# A nanobody against a helical face of MMS19: worked rounds

Begin with a tyrosine. On the helical surface studied here, the target offers an aromatic ring with a hydroxyl at its tip, so it can take both greasy packing and a hydrogen bond. Its neighbours include a lysine, a valine and a leucine. The target is the MMS19 nucleotide excision repair protein from Cunninghamellaceae, possibly a single domain of it.

Target, MMS19: MATTEAPEVIADNVQSLIPALLKLLEPEEKNAMNVRIATLKCLAQFPSSVSRDVLLPYAVYVTKQLGRTLDDKKRLVRKEAVDCRGKWFTITA

Starting binder, a nanobody: QVQLVESGGGLVQSGDSLRLSCTASGRTDRIAYMGWYRQAPGKRRELVADIYTFGLAEYADSVKGRFTISRDNTKDTVYLQMNSLKPEDTAVYYCNAEDYRLRVNYWGKGTQVTVSS

Co-folded model of the target and the binder:
């Protein structure tokens, strides 16, 4: 999944896109480390690419789900999860 | 602040169904999600199911396919339909809600569900 898609495409599809991205991080999906890192980097782009008003209803959901990724087996994934979660916290700050 | 009142718990036999409800009152306009946790004696409180205001529902693996959470936004009420109950589902079930602005979680007093063999 590409983080270079136009911001308005991301904004128009937030309701379906955010849950789909978070699903890729679930341990049951068994996705490779680089897929999990790319997913987190994609999610981390939302606060700077999509208006706050659009993201606000999802912010708690995203930060709650990312809390689970802080327990990921791989240190690099945990580091990306901390960064991503931090950016999303700015939405409700 | 938000007050949560649960109802619908009880004693049932394995294989039976129960429906729990939880009604929120007070400052309900900023609730991000409502849901259910449960705590069995000697165990940590665990998520059972939650539902977000945008309609997404999430379930613990142990209850998928058996439990269904639903929301009636006109009454600030969520329901947990529990089918095919097992003794392992025995616990106090707590309603939970989070205010997304204050980032505070609210909890009900809990309702006991007991499933006998």
């Amino acid at each position: 999944m590409a983080t270079t898609e136009a911001p308005e495409v991301i904004a128009d599809n937030v309701q379906s896109l955010i849950p789909a991205l978070l699903k890729l991080l679930e341990p049951e999906e068994k996705n490779a480390m680089n897929v999990r890192i790319a997913t987190l980097k994609c999610l981390a782009q939302f606060p700077s690419s999509v208006s706050r008003d659009v993201l606000l209803p999802y912010a708690v959901y995203v930060t709650k789900q990312l809390g689970r990724t802080l327990d990921d087996k791989k240190r690099l994934v945990r580091k990306e999860a901390v960064d991503c979660r931090g950016k999303w916290f700015t939405i409700t700050a | 602040q938000v007050q949560l009142v649960e109802s619908g718990g009880g004693l049932v036999q394995s294989g039976d169904s129960l429906r729990l409800s939880c009604t929120a009152s007070g400052r309900t306009d900023r609730i991000a999600y409502m849901g259910w946790y449960r705590q069995a004696p000697g165990k940590r409180r665990e998520l059972v199911a939650d539902i977000y205001t945008f309609g997404l529902a999430e379930y613990a693996d142990s209850v998928k396919g058996r439990f269904t959470i639903s929301r009636d936004n006109t009454k600030d009420t969520v329901y947990l339909q529990m089918n095919s109950l097992k003794p392992e589902d025995t616990a106090v079930y707590y309603c939970n809600a989070e205010d997304y602005r204050l980032r505070v979680n609210y909890w009900g007093k809990g309702t006991q569900v007991t499933v006998s063999s």

Binder numbering runs sequentially along the chain, not by an antibody scheme. Structures and outcomes alike are computed, not measured, so whether any design really binds is unknown.

The tyrosine is Y61 of the target. In the starting model, binder residues Y52, F54 and L56, all in CDR2, pack against it. CDR2 also supplies two acids: D50 forms a salt bridge with target K64, and E58 hydrogen-bonds to target Q65. In CDR1, A32 and Y33 lie against target V60, as does E98 in CDR3. Also in CDR3, Y100 covers target L56, while R101 sits close to target R52, two positive charges side by side.

Each round mutates the incumbent, the best design so far.

## Round 1: Y33Q + E58S + R103K

Q: Y33 (CDR1) packs on target V60, E58 (CDR2) hydrogen-bonds to target Q65, and R103 (CDR3) only grazes target F89 and T92. Could you please describe how the Y33Q + E58S + R103K variant fares against the target compared with the incumbent?

A: It is predicted to fare worse, and the incumbent stays. The model no longer places any of the three new side chains reliably. Swapping an aromatic ring for a polar amide probably suits V60 poorly, but the three mutations come together, so the loss can't be assigned to one.

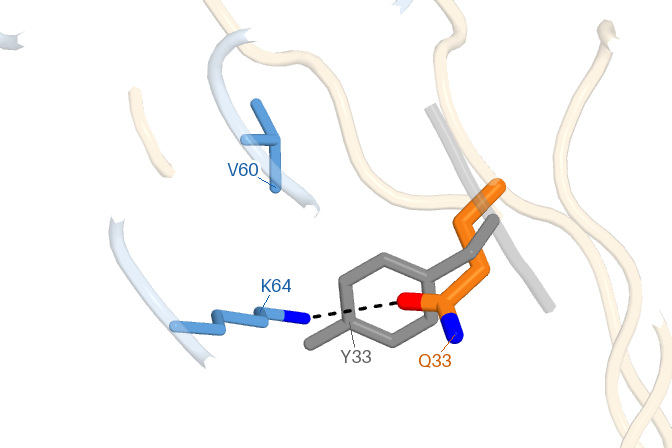
Close-up of Y33Q near target V60 and K64, with the old side chain gray, the new one orange and the target's residues blue. Dashes in these pictures mark polar contacts in a single prediction; the description keeps to bonds found in a majority of the models.

## Round 2: Y52L + F54Y

Q: Both positions are in CDR2. Y52 packs on target Y61, and F54 packs on target Y58 and Y61. Y52L + F54Y: keep or toss, binding-wise?

A: Toss; binding is predicted to worsen. Neither new side chain gets a dependable position. One mutation removes an aromatic ring and the other adds a hydroxyl to one, so the tyrosine-rich patch may be losing greasy aromatic contact. This round can't say which change matters more.

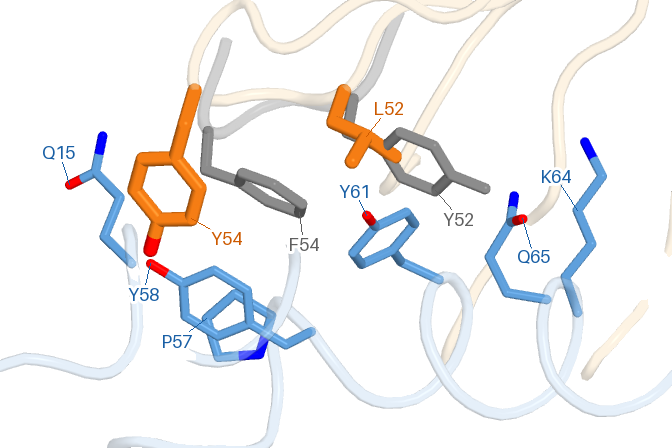
Close-up of F54Y and Y52L, laid onto the earlier design's pose, with target Y58, Y61, K64 and Q65 among the residues drawn.

## Round 3: L56F

Q: L56, in CDR2, packs on target Y61. What verdict would you give L56F for binding the target?

A: Neutral; predicted binding is flat, and the incumbent keeps L56. The phenylalanine still packs on Y61, and nearby E58 now pairs with target K64 in a salt bridge. One greasy side chain has replaced another, which may be why little changes overall.

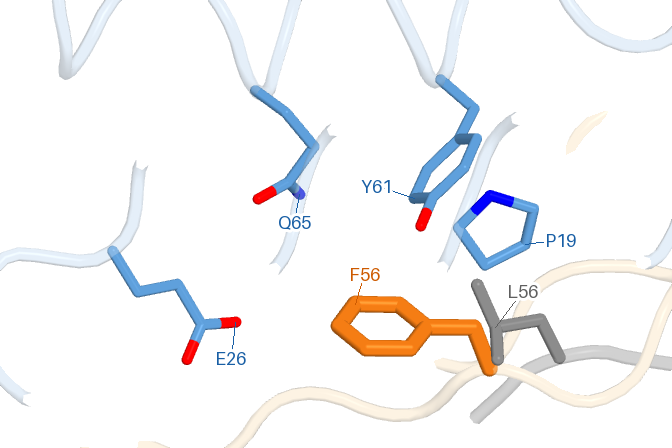
Close-up of L56F, with target P19, E26, Y61 and Q65 drawn.

## Round 4: F54Y

Q: Here the CDR2 mutation from round 2 stands alone. F54 packs on target Y58 and Y61. Does F54Y weaken or strengthen binding to the target?

A: It weakens it, by prediction, and F54 stays. The tyrosine has no trustworthy placement. The only difference is an added hydroxyl, so a likely reason is that this spot prefers a purely greasy ring. F54Y is therefore enough by itself to cost binding in the model, though Y52L may have added to the loss in round 2.

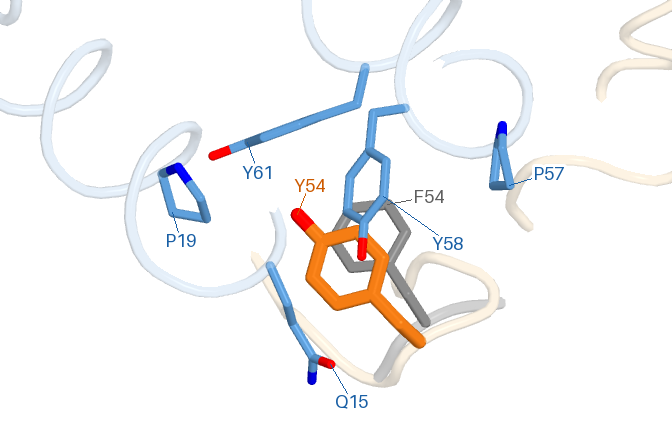
Close-up of F54Y, laid onto the earlier design's pose, with target Y58 and Y61 among the residues drawn.

## Round 5: T53S + L56Q + Y100Q

Q: T53 (CDR2) has no steady target contact, L56 (CDR2) packs on target Y61, and Y100 (CDR3) packs on target L56. Is the T53S + L56Q + Y100Q variant predicted to bind the target more strongly?

A: Yes, it appears to bind more strongly, and S53, Q56 and Q100 all carry forward. Q56 still packs on Y61 and Q100 still packs on target L56. The unmutated R103 now packs on target V60 and hydrogen-bonds to target T63. That extra contact may explain the gain, but which mutation brings it about is unresolved.

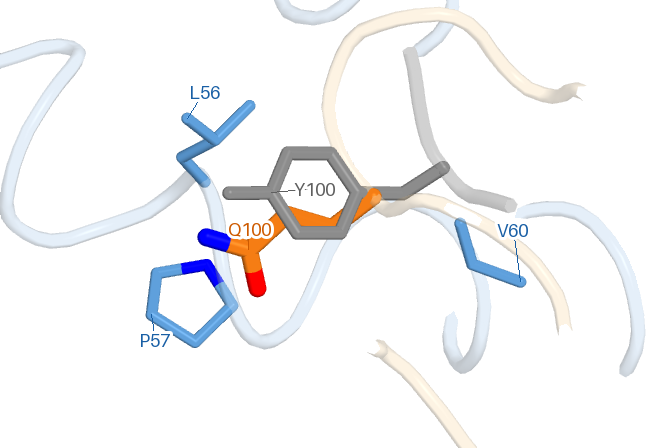
Close-up of Y100Q, with target L56, P57 and V60 drawn.

## Round 6: A32L

Q: A32, in CDR1, is a small residue packed on target V60. Could you please describe how the A32L variant fares against the target compared with the incumbent?

A: It is predicted to fare far worse, so A32 stays. The model finds no reliable position for the leucine. Both residues are greasy, so size is the likelier problem: there may be little spare room beside V60.

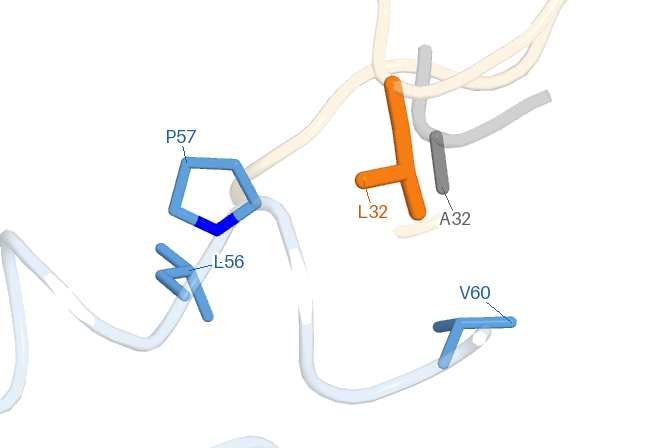
Close-up of A32L, with target L56, P57 and V60 drawn.

## Round 7: A32G + Y33L + Q56F

Q: A32 and Y33, neighbours in CDR1, both pack on target V60, and Q56 in CDR2 packs on target Y61. A32G + Y33L + Q56F: keep or toss, binding-wise?

A: Toss; binding is predicted to worsen by a wide margin. None of the three replacements is placed with confidence. Glycine has no side chain to offer V60, and leucine lacks tyrosine's ring, so contact in CDR1 may be thinner. The blame still can't be divided among the three.

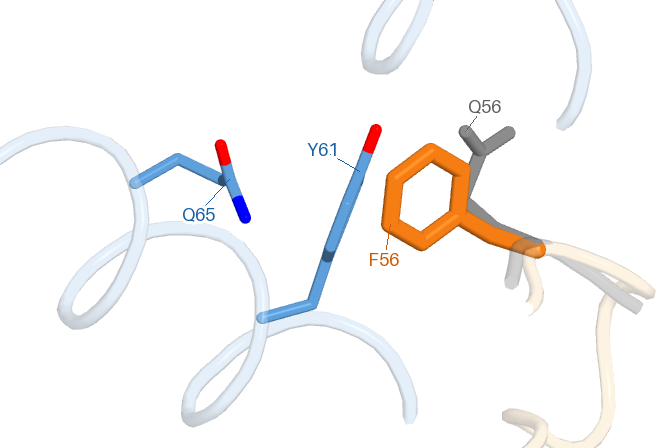
Close-up of Q56F, with target Y61 and Q65 drawn.

## Round 8: Y33R + Y52L + R101Y

Q: Y33 (CDR1) packs on target V60, Y52 (CDR2) packs on target V60 and Y61, and R101 (CDR3) sits near the like-charged target R52. What verdict would you give Y33R + Y52L + R101Y for binding the target?

A: Unfavourable; predicted binding drops sharply. The modelled interface is uncertain at all three positions. R101Y removes a charge clash, but Y33R brings a new positive charge to a site with target K64 nearby, and Y52L gives up a ring. Either could outweigh the relief, though the round can't separate them.

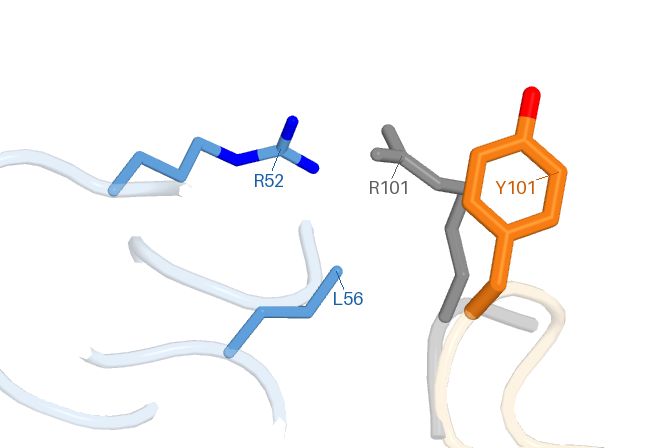
Close-up of R101Y, laid onto the earlier design's pose, with target R52 and L56 drawn.

## Round 9: Y33P + F54L

Q: Y33 in CDR1 packs on target V60, while F54 in CDR2 packs on target Y58 and Y61. Does Y33P + F54L weaken or strengthen binding to the target?

A: It weakens it greatly, by prediction. Neither proline nor leucine settles into a credible position. Both mutations trade an aromatic ring for a smaller greasy side chain, which suggests that greasiness alone may not be enough, but their separate costs are unknown.

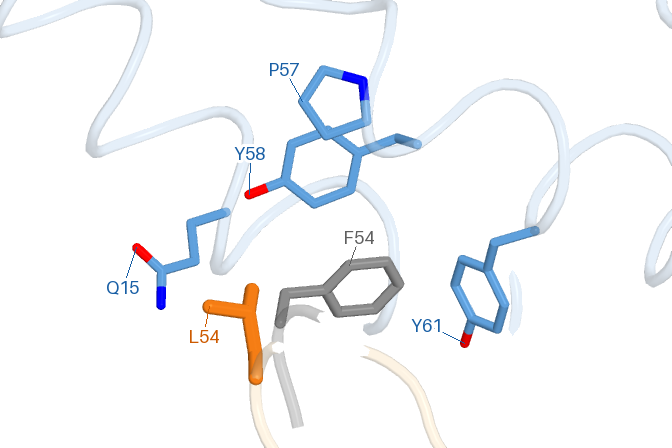
Close-up of F54L, laid onto the earlier design's pose, with target Q15, P57, Y58 and Y61 drawn.

## Round 10: A32W + Y52F + R101Q

Q: A32 (CDR1) packs on target V60, Y52 (CDR2) on target V60 and Y61, and R101 (CDR3) lies close to target R52. Is the A32W + Y52F + R101Q variant predicted to bind the target more strongly?

A: No, it appears to bind much more weakly. All three new side chains lack a reliable pose. Tryptophan is far larger than alanine, so crowding near V60 is a reasonable suspicion, in keeping with A32L. Y52F, which only drops a hydroxyl, can't be judged from this company.

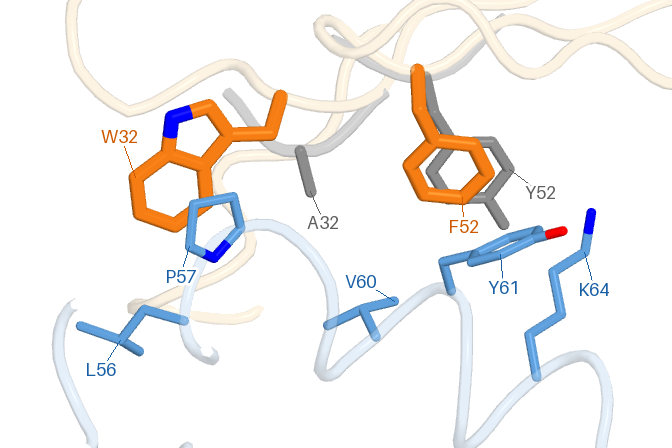
Close-up of Y52F and A32W, with target V60, Y61 and K64 among the residues drawn.

## Round 11: R103G

Q: R103, in CDR3, packs on target V60, F89 and T92 and hydrogen-bonds to target T63. Could you please describe how the R103G variant fares against the target compared with the incumbent?

A: It is predicted to fare worse, and R103 stays. Glycine has no side chain, so it can replace neither the packing nor the side-chain hydrogen bonding of arginine. With a single mutation, the loss traces to this position.

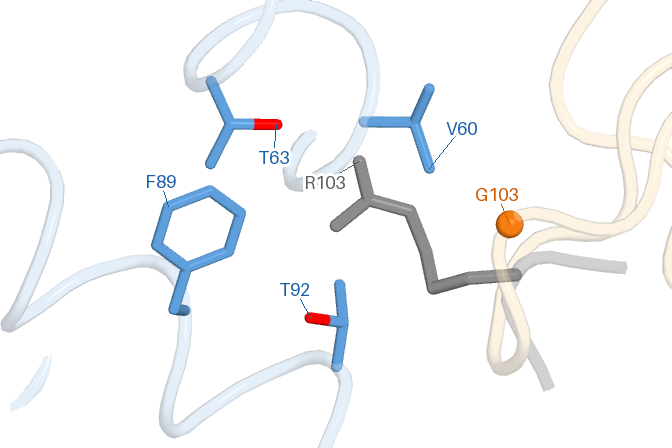
Close-up of R103G, with target V60, T63, F89 and T92 drawn.

## Round 12: D50T + E58D

Q: Both acids are in CDR2. In the incumbent's model D50 only brushes target K64, and E58 hydrogen-bonds to target Q65. D50T + E58D: keep or toss, binding-wise?

A: Either; predicted binding is about unchanged, and the incumbent keeps D50 and E58. T50 has no lasting target contact, and D58 touches Y61 and Q65 only lightly. The contacts given up were probably worth little in this model.

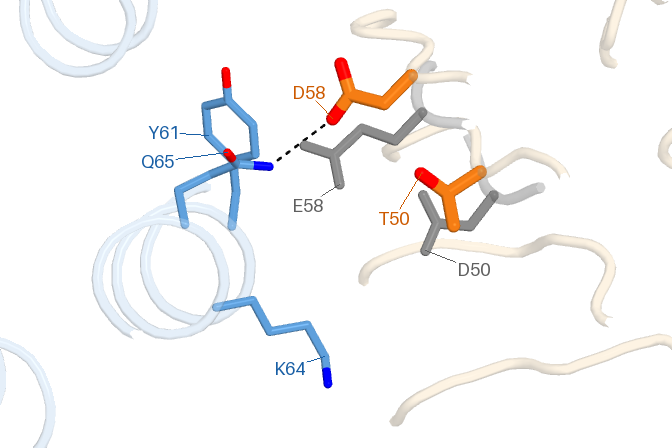
Close-up of E58D and D50T, with target Y61, K64 and Q65 drawn.

## Round 13: F54L + E58L + R101Y

Q: F54 (CDR2) packs on target Y58 and Y61, E58 (CDR2) hydrogen-bonds to target Q65, and R101 (CDR3) is near target R52. What verdict would you give F54L + E58L + R101Y for binding the target?

A: Unfavourable; predicted binding falls steeply. No new side chain is positioned convincingly. F54L loses a ring and E58L loses both charge and hydrogen-bonding ability, so either may contribute.

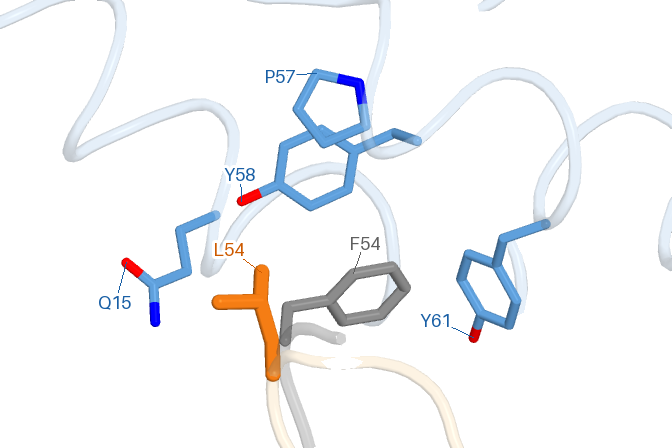
Close-up of F54L, laid onto the earlier design's pose, with target Q15, P57, Y58 and Y61 drawn.

## Round 14: Y33D + E58D + Q100Y

Q: Y33 (CDR1) packs on target V60, E58 (CDR2) hydrogen-bonds to target Q65, and Q100 (CDR3) packs on target L56. Does Y33D + E58D + Q100Y weaken or strengthen binding to the target?

A: It weakens it, by prediction. All three positions lose a dependable pose. E58D was tolerated alongside D50T, so suspicion leans toward the other two, perhaps the charged aspartate facing greasy V60. That remains unproven.

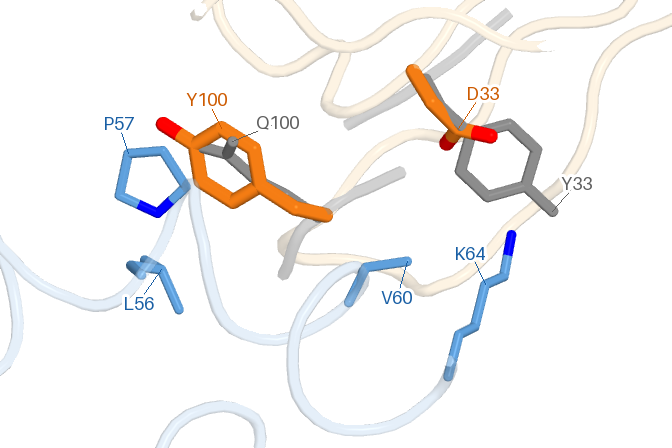
Close-up of Q100Y and Y33D, with target L56, P57, V60 and K64 drawn.

## Round 15: I31L + R101I

Q: I31 (CDR1) has no steady target contact, and R101 (CDR3) holds its positive charge near that of target R52. Is the I31L + R101I variant predicted to bind the target more strongly?

A: Yes, it appears to bind more strongly, and L31 and I101 carry forward. I101 now packs on target L56, while E58 moves its hydrogen bond from Q65 to Y61. Trading a like-charge clash for greasy contact is a plausible reason, although I31L came along too.

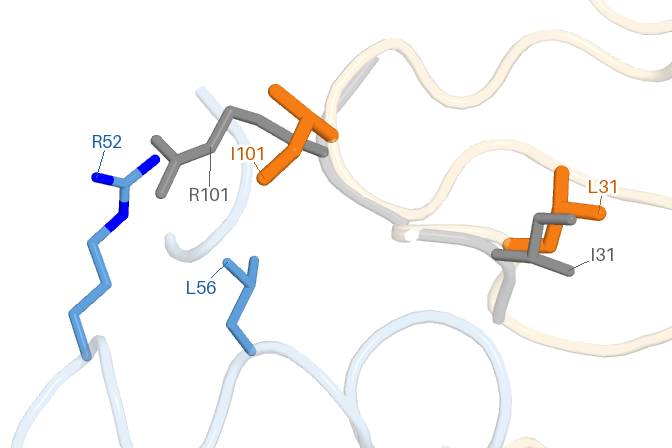
Close-up of R101I and I31L, with target R52 and L56 drawn.

## Round 16: A57I

Q: A57, in CDR2, makes no steady contact with the target. Could you please describe how the A57I variant fares against the target compared with the incumbent?

A: It is predicted to fare better, and I57 joins the design. The isoleucine has no steady target contact either, so the contacts don't explain the gain.

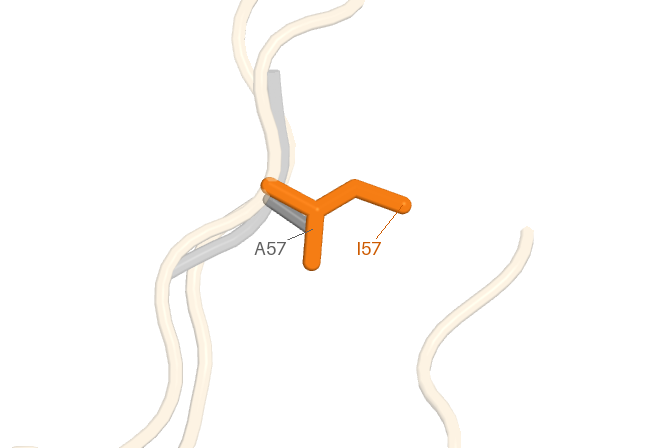
Close-up of A57I, where no target residue is close enough to be drawn.

## The design that stands, and what this target wants

The best design overall is the one from round 16, carrying L31, S53, Q56, I57, Q100 and I101. It is predicted to bind far better than the start, with moderate confidence in its interface.

Final binder: QVQLVESGGGLVQSGDSLRLSCTASGRTDRLAYMGWYRQAPGKRRELVADIYSFGQIEYADSVKGRFTISRDNTKDTVYLQMNSLKPEDTAVYYCNAEDQILRVNYWGKGTQVTVSS

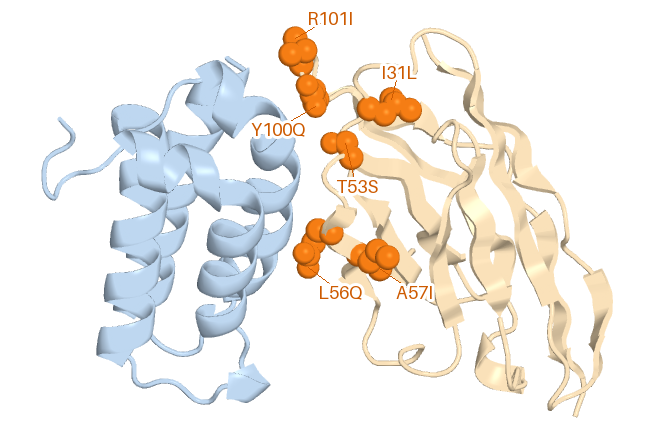
The whole final complex, with the target pale blue, the binder pale orange and the side chains that differ from the start shown as orange spheres.

The predictions favor an aromatic, greasy centre in CDR2. F54 packs on target Y58 and Y61, and even an added hydroxyl costs binding. Y52 is best left alone, though it was only ever changed in company. Position 56 is more forgiving: leucine and phenylalanine perform alike, and glutamine sits in the better designs.

Beside target V60, the predictions favor a small residue at 32, since leucine alone is very costly there. Y33 looks worth keeping, as every round that replaces it loses, but none tests it alone. In CDR3, R103 earns its place by reaching V60, T63, F89 and T92. Target L56 accepts Q100 and I101, and a greasy residue at 101 looks better than a positive charge facing R52.

The acids are less clear-cut. D50 forms a salt bridge with K64 in the final model and E58 hydrogen-bonds to Y61, yet D50T + E58D was nearly neutral earlier. Keeping them is sensible rather than proven essential. What to avoid is bulk at 32, a polar group on the ring at 54, loss of the arginine at 103 and, more tentatively, positive charge near R52.